Designing a minibinder against a PTS EIIB type-1 domain-containing protein

Target, a PTS EIIB type-1 domain-containing protein from Gammaproteobacteria: MVSLKSFLHHVTRPQPATTQTLTEEEREQIARLVADFGGQENIESVDACMTRLRVKVKELTRVDTEALQSEGALGVIILGQEVHAIFGKQSDALRKLLDERFRNA

Starting binder: SDEDEIKEILIDVILVLDIMLIKFNKKVKEKAKDGDDKEKVEKYLIKLVEEYDELLEKGSVDNIEDIIEKFIDLIYMFAKLVN

The two are predicted to dock like this:
Amino acid sequence: MVSLKSFLHHVTRPQPATTQTLTEEEREQIARLVADFGGQENIESVDACMTRLRVKVKELTRVDTEALQSEGALGVIILGQEVHAIFGKQSDALRKLLDERFRNA
Amino acid sequence: SDEDEIKEILIDVILVLDIMLIKFNKKVKEKAKDGDDKEKVEKYLIKLVEEYDELLEKGSVDNIEDIIEKFIDLIYMFAKLVN
Repeated sequence: MVSLKSFLHHVTRPQPATTQTLTEEEREQIARLVADFGGQENIESVDACMTRLRVKVKELTRVDTEALQSEGALGVIILGQEVHAIFGKQSDALRKLLDERFRNA
Repeated sequence: SDEDEIKEILIDVILVLDIMLIKFNKKVKEKAKDGDDKEKVEKYLIKLVEEYDELLEKGSVDNIEDIIEKFIDLIYMFAKLVN
């Protein structure tokens, strides 16, 4: 027996259980990472390889390489205007989180 | 599986290369006080890393030999810089 109450419940109110895809810790990690690269306005592009997060920046002097290592980077390589932070296996996951943050901004 | 093991080996090789690139970057900065060739060396390093990253974008067991060869090119260039 299909209930009309169940059908109307689905249609007439918003879903209270929204998808929570980011933890508070992940959101805070990404905010610190963005700050470490000198803020969102300093970031021109974000990419990743298998082991490195590759971030092109406008001003290298705004990048805090010691903070990046505190976030878990094994090291930081600066090549021209690109900052390569060696996050290892985490690099693509961090790139995805950065892309998601910039898409929603 | 063999594919997963090969991928882990590839990641480990790339991490070794990343550590070599850190050391090379430090040597380039030390060498920079020696003259006008520092810009040429950095541009060449950027080109090599870009070619290496293109191989990584295609990364598979099929191109692991090309990745290793580019790694050897980076080591050779490091040796030239310090000598």

Nothing here was measured; every structure and outcome is a prediction.

1. Introducing E8Y/D18T/D53W into the starting binder, the first template (the best design so far), greatly decreased its predicted affinity. Binder Asp18 had hydrogen-bonded to target Thr51 and paired with Arg52, while binder Asp53 had formed salt bridges with target Arg52 and Arg54. The variant could not be placed reliably, perhaps because those arginines lost acidic partners.

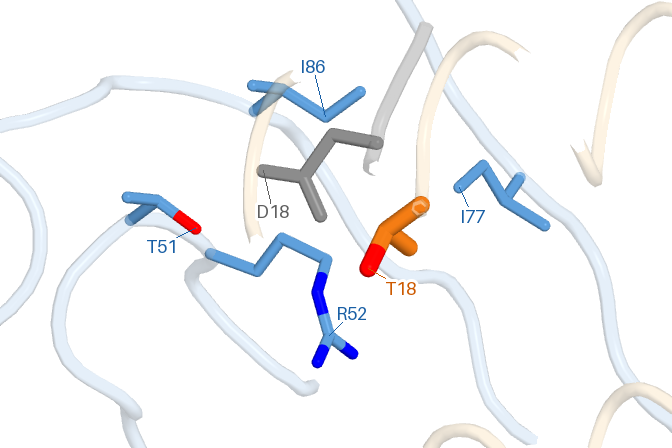
D18T by Thr51, Arg52 and Ile86, with the old side chain gray, the new one orange and target residues blue. Only one of the repeated predictions is pictured each time, with dashes for its possible hydrogen bonds; the discussion ignores those that don't recur across predictions.

2. V49D/D53K/L55I, compared with the template, produced looser predicted binding. Binder position 49 lost its packing against target Leu79, and the new Lys53 put a positive charge beside target Arg54, replacing attraction with likely repulsion. Binder position 55 made no steady contact either way.

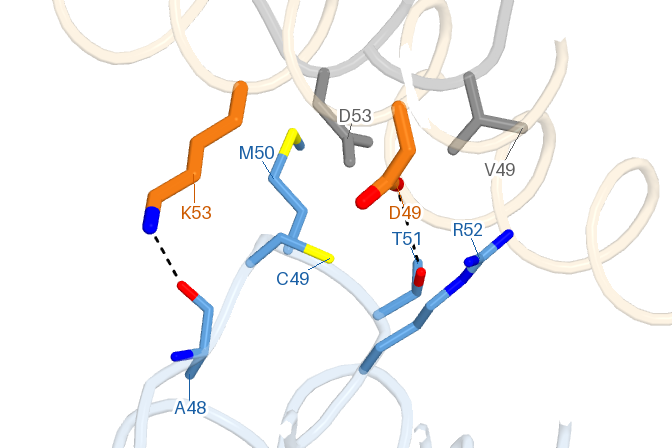
D53K and V49D near target Cys49 and Arg52.

3. The predicted effect of I14R/L15V/V49L on binding was strongly unfavorable. Binder Ile14 had rested on target Met50 and Thr51, Leu15 on target Thr51, and Val49 on target Leu79. No dependable complex emerged; a charge in this largely nonpolar patch is one possible cause.

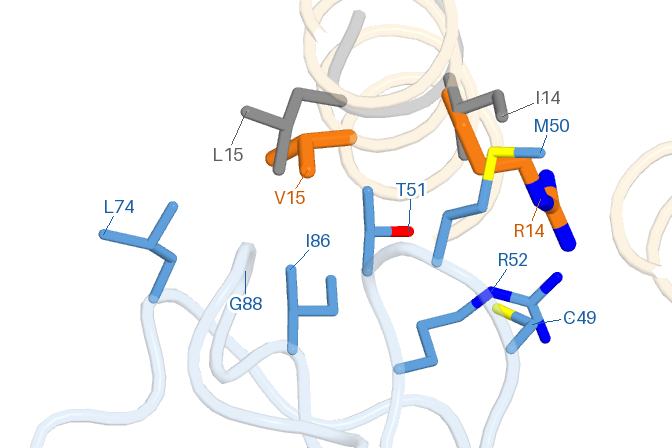
L15V and I14R near target Met50 and Thr51.

4. All told, the D18A/I22V/E57K variant was predicted to bind far more weakly, and its placement was uncertain. Alanine could not supply the polar bonds of binder Asp18, and E57K reversed a charge that had paired with target Arg54. As in round 1, the loss of acidic groups was a plausible explanation.

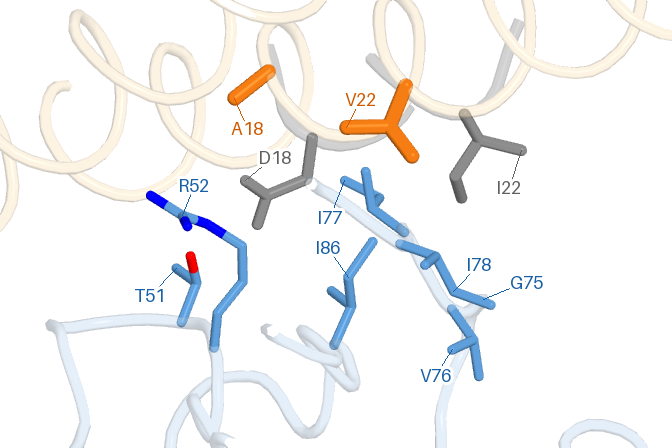
I22V and D18A near target Thr51, Arg52 and Ile77.

5. L21R/E42L/Y52F was predicted, relative to the template, to be highly detrimental to binding. Binder Leu21 had lain against target Ile77, and binder Glu42 had hydrogen-bonded to the backbone of target Gly80, which a leucine side chain cannot do. Without a trustworthy model of the complex, the cause remained open.

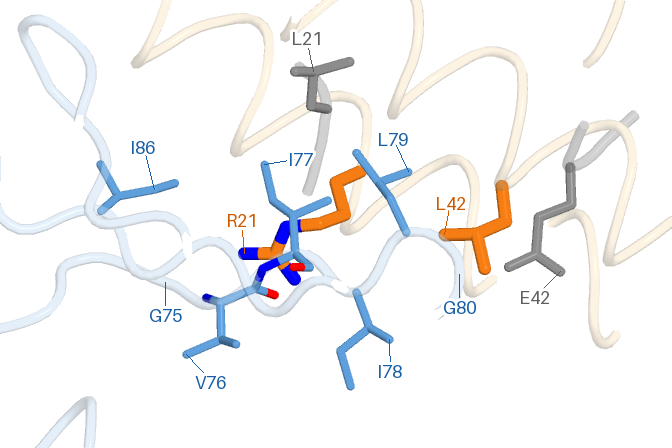
L21R and E42L near target Ile77 and Gly80.

6. Introducing I11Y/M20Q/I22V increased the binder's predicted affinity. Binder Tyr11 kept the isoleucine's contacts with target Met50 and Lys89, added Thr51 and Gly88, and hydrogen-bonded to the Lys89 backbone. A large ring with a polar tip seemed to suit these loops, although it was not tested alone. Binder position 20 stayed off the interface, and Val22 held target Gly75 and Ile77 but lost Ile86. This variant became the template.

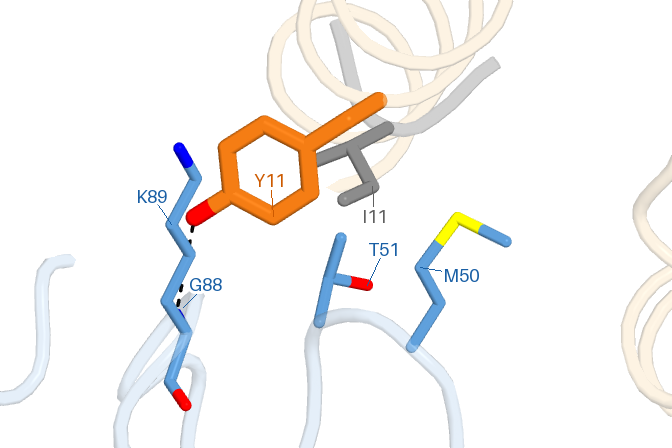
I11Y among target Met50, Thr51, Gly88 and Lys89.

7. E8Y/L15Y produced much looser predicted binding than the new template, with no reliable placement. E8Y removed a salt bridge to target Lys89, and tyrosine may have been too bulky where binder Leu15 had fitted against target Thr51 and Leu74.

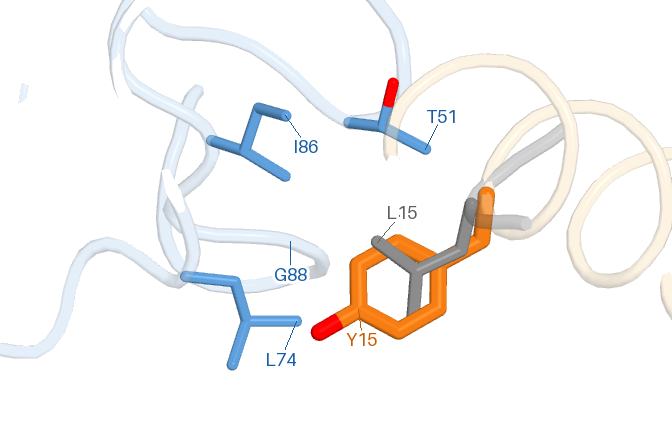
L15Y near target Thr51 and Leu74.

8. The computed effect of I14A/I19M/N25Q on binding was favorable. In the binder's first helix, Met19 packed against target Leu74, which isoleucine had only grazed. Binder Gln25 kept the hydrogen bond to the target's Ile78 backbone and shifted its packing from Ile77 to Ile78. Binder Ala14 gave up target Met50, which binder Leu56 now reached. The longer side chains may have repaid that loss, and all three mutations entered the template.

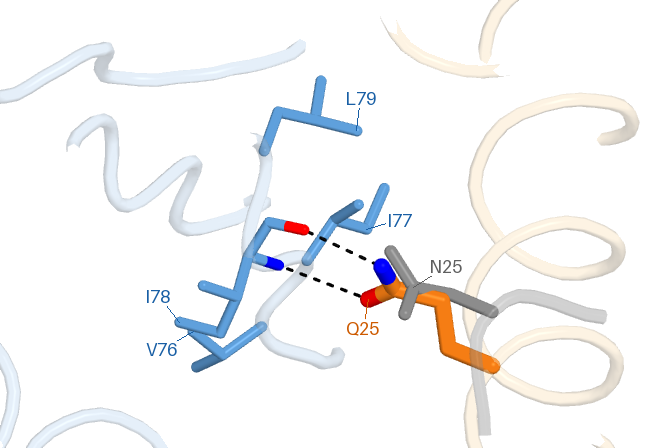
N25Q beside target Ile77 and Ile78.

9. Overall, the V49S/D53K/L56M variant was modelled as binding far more weakly. Binder Ser49 only brushed target Leu79, and Lys53 again traded two salt bridges for a like charge near target Arg54. Binder Met56 still lay against target Met50, so the other two mutations were the likelier causes.

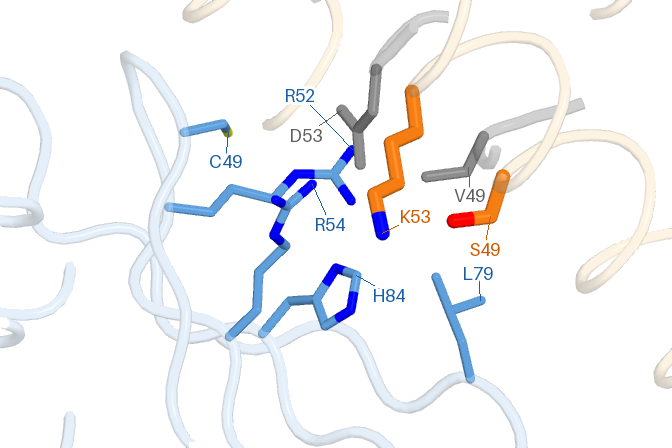
D53K and V49S near target Arg52, Arg54 and Leu79.

10. E8D/V49A was expected to be detrimental to binding relative to the template. Both binder side chains became shorter and apparently lacked reach: Asp8 lost the salt bridge to target Lys89, and Ala49 scarcely met target Leu79. Binder Glu57 also parted from target Arg54.

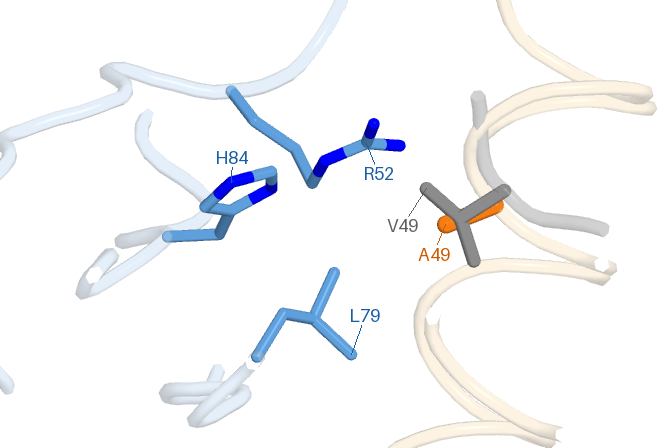
V49A near target Arg52, Leu79 and His84.

11. Introducing I46E/V49D decreased predicted affinity. Both binder positions still packed against target Leu79, and Asp49 gained a salt bridge to target Arg52. However, binder Asp53 lost that arginine, and binder Glu57 lost target Arg54. The added acids may have disturbed existing pairs while making poor neighbors for a leucine.

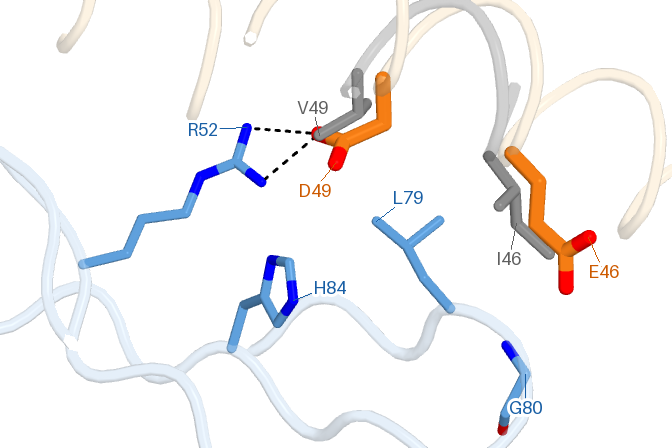
V49D and I46E near target Arg52 and Leu79.

12. L56D/E57I gave looser modelled binding than the template. Binder Asp56 stayed against target Met50 and added a hydrogen bond to its backbone. That apparently did not offset losing the salt bridge from binder Glu57 to target Arg54 and the packing of binder Leu45 on target Leu79.

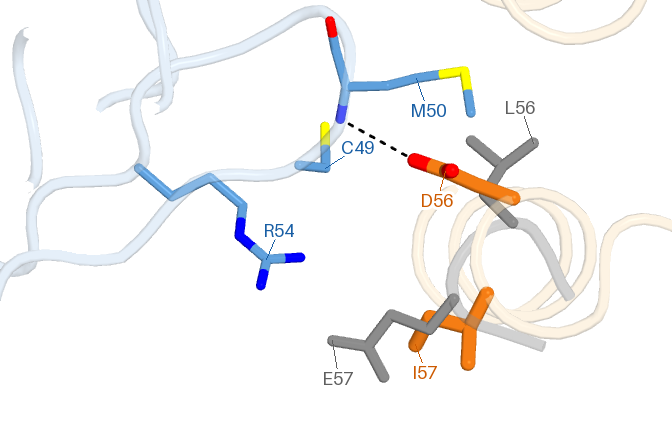
L56D and E57I near target Met50 and Arg54.

13. The predicted effect of D53A/E65R on binding was unfavorable. Binder Ala53 could not pair with target Arg52 or Arg54, and binder Leu45 and Leu56 lost their packing too. Position 65, on the binder's third helix, had no steady contact before or after, which pointed to D53A without proving it.

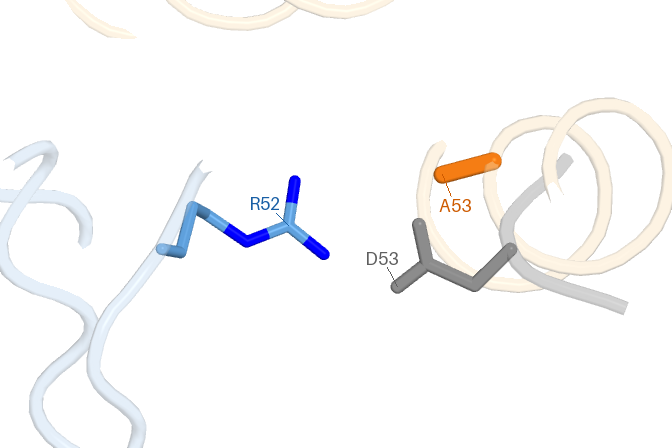
D53A beside target Arg52.

14. All told, the E8D/E42F/L45K variant was computed to bind more weakly. Each mutation cost a contact with the target: respectively, the Lys89 salt bridge, the Gly80 backbone hydrogen bond and packing on Leu79. Binder Gln25 gained a hydrogen bond to the backbone of target Val76, but binder Glu50 came near the like charge of target Glu82.

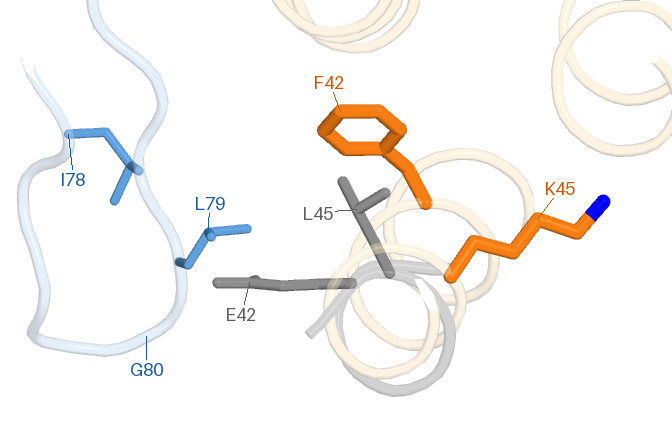
E42F and L45K near target Leu79 and Gly80.

15. E8Y/V22R was predicted to be detrimental to binding. Binder Arg22 hydrogen-bonded to target Gln69 but gave up the valine's nonpolar contact with Ile77. Salt bridges from binder positions 8 and 57 to target Lys89 and Arg54 also disappeared, probably outweighing the new bond.

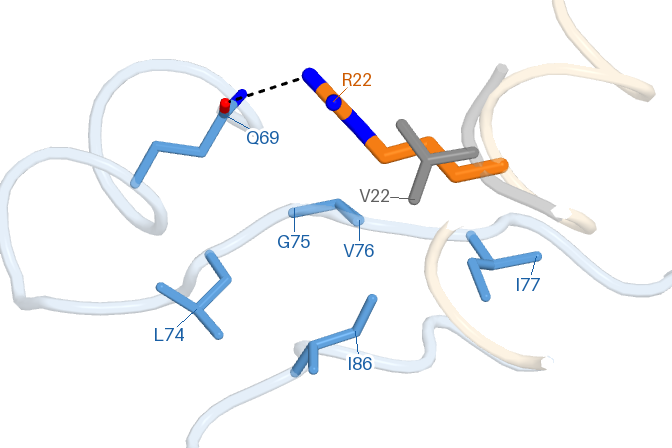
V22R near target Gln69, Gly75 and Ile77.

16. Introducing V49P/D53E lowered predicted affinity. Binder Glu53 preserved the salt bridges to target Arg52 and Arg54, whereas binder Pro49 lost target Leu79. Proline, which lacks a backbone amide hydrogen, may also have strained the second helix.

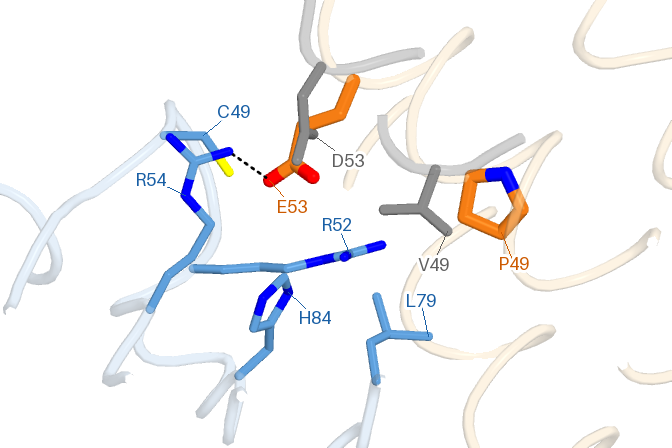
D53E and V49P near target Arg52, Arg54 and Leu79.

17. Y52F/L55I, compared with the template, produced tighter predicted binding. Binder residue 52 only skimmed target Arg52, with or without its hydroxyl, and binder residue 55 stayed off the interface. The contacts did not explain the gain. Both mutations joined the template.

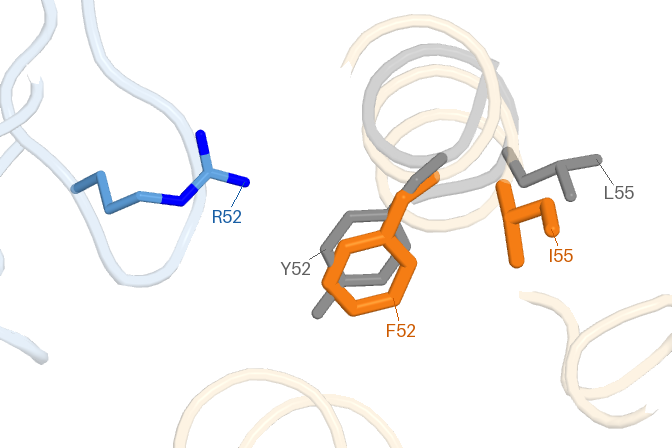
Y52F and L55I with target Arg52.

18. The computed effect of E42V/V49A/D66K on binding was strongly unfavorable. Binder Val42 lost the hydrogen bond to target Gly80, while binder Ala49 this time still packed against target Leu79. Binder position 66 had no steady contact either way. The missing bond may have contributed, but the contacts did not clearly account for so large a drop.

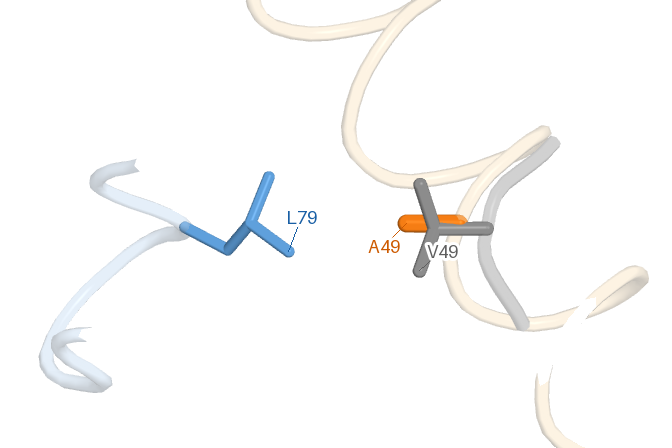
V49A beside target Leu79.

The best design came from round 17, carried I11Y/I14A/I19M/M20Q/I22V/N25Q/Y52F/L55I, and was predicted to bind far better than the starting binder.

Final binder: SDEDEIKEILYDVALVLDMQLVKFQKKVKEKAKDGDDKEKVEKYLIKLVEEFDEILEKGSVDNIEDIIEKFIDLIYMFAKLVN

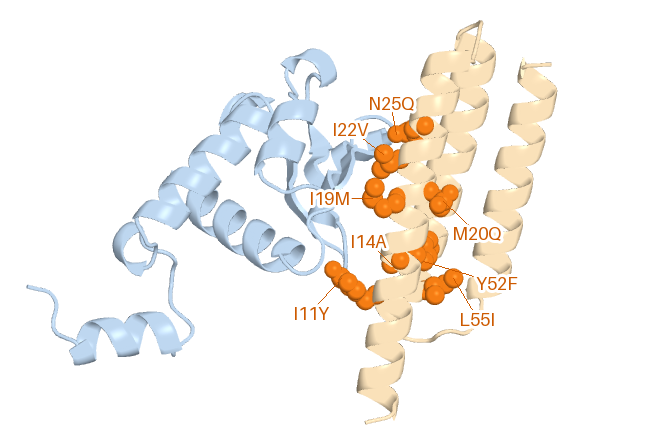
The final complex, with the target pale blue, the binder pale orange and side chains changed from the start as orange spheres.

The predictions favor a binder that meets this target with two helices, although mutations always came in groups, so individual preferences are inferred. On the first helix, they favor tyrosine at 11 against the target's Met50 and Lys89 loops, aspartate at 18 for target Thr51 and Arg52, and an amide at 25 for the target's Ile78 backbone. Nonpolar side chains at binder positions 10, 15, 19, 21 and 22 cover target Met50, Thr51, Leu74, Gly75 and Ile77.

On the second helix, they favor glutamate at 42 for the target's Gly80 backbone, aliphatic residues at 46 and 49 for target Leu79, an acid at 53 for target Arg52 and Arg54, and leucine at 56 for target Met50. They argue against removing the binder's acids at 18, 42 or 53, replacing its Glu8, Val49 or Glu57, or putting charges into its nonpolar contacts, even where a new polar bond forms.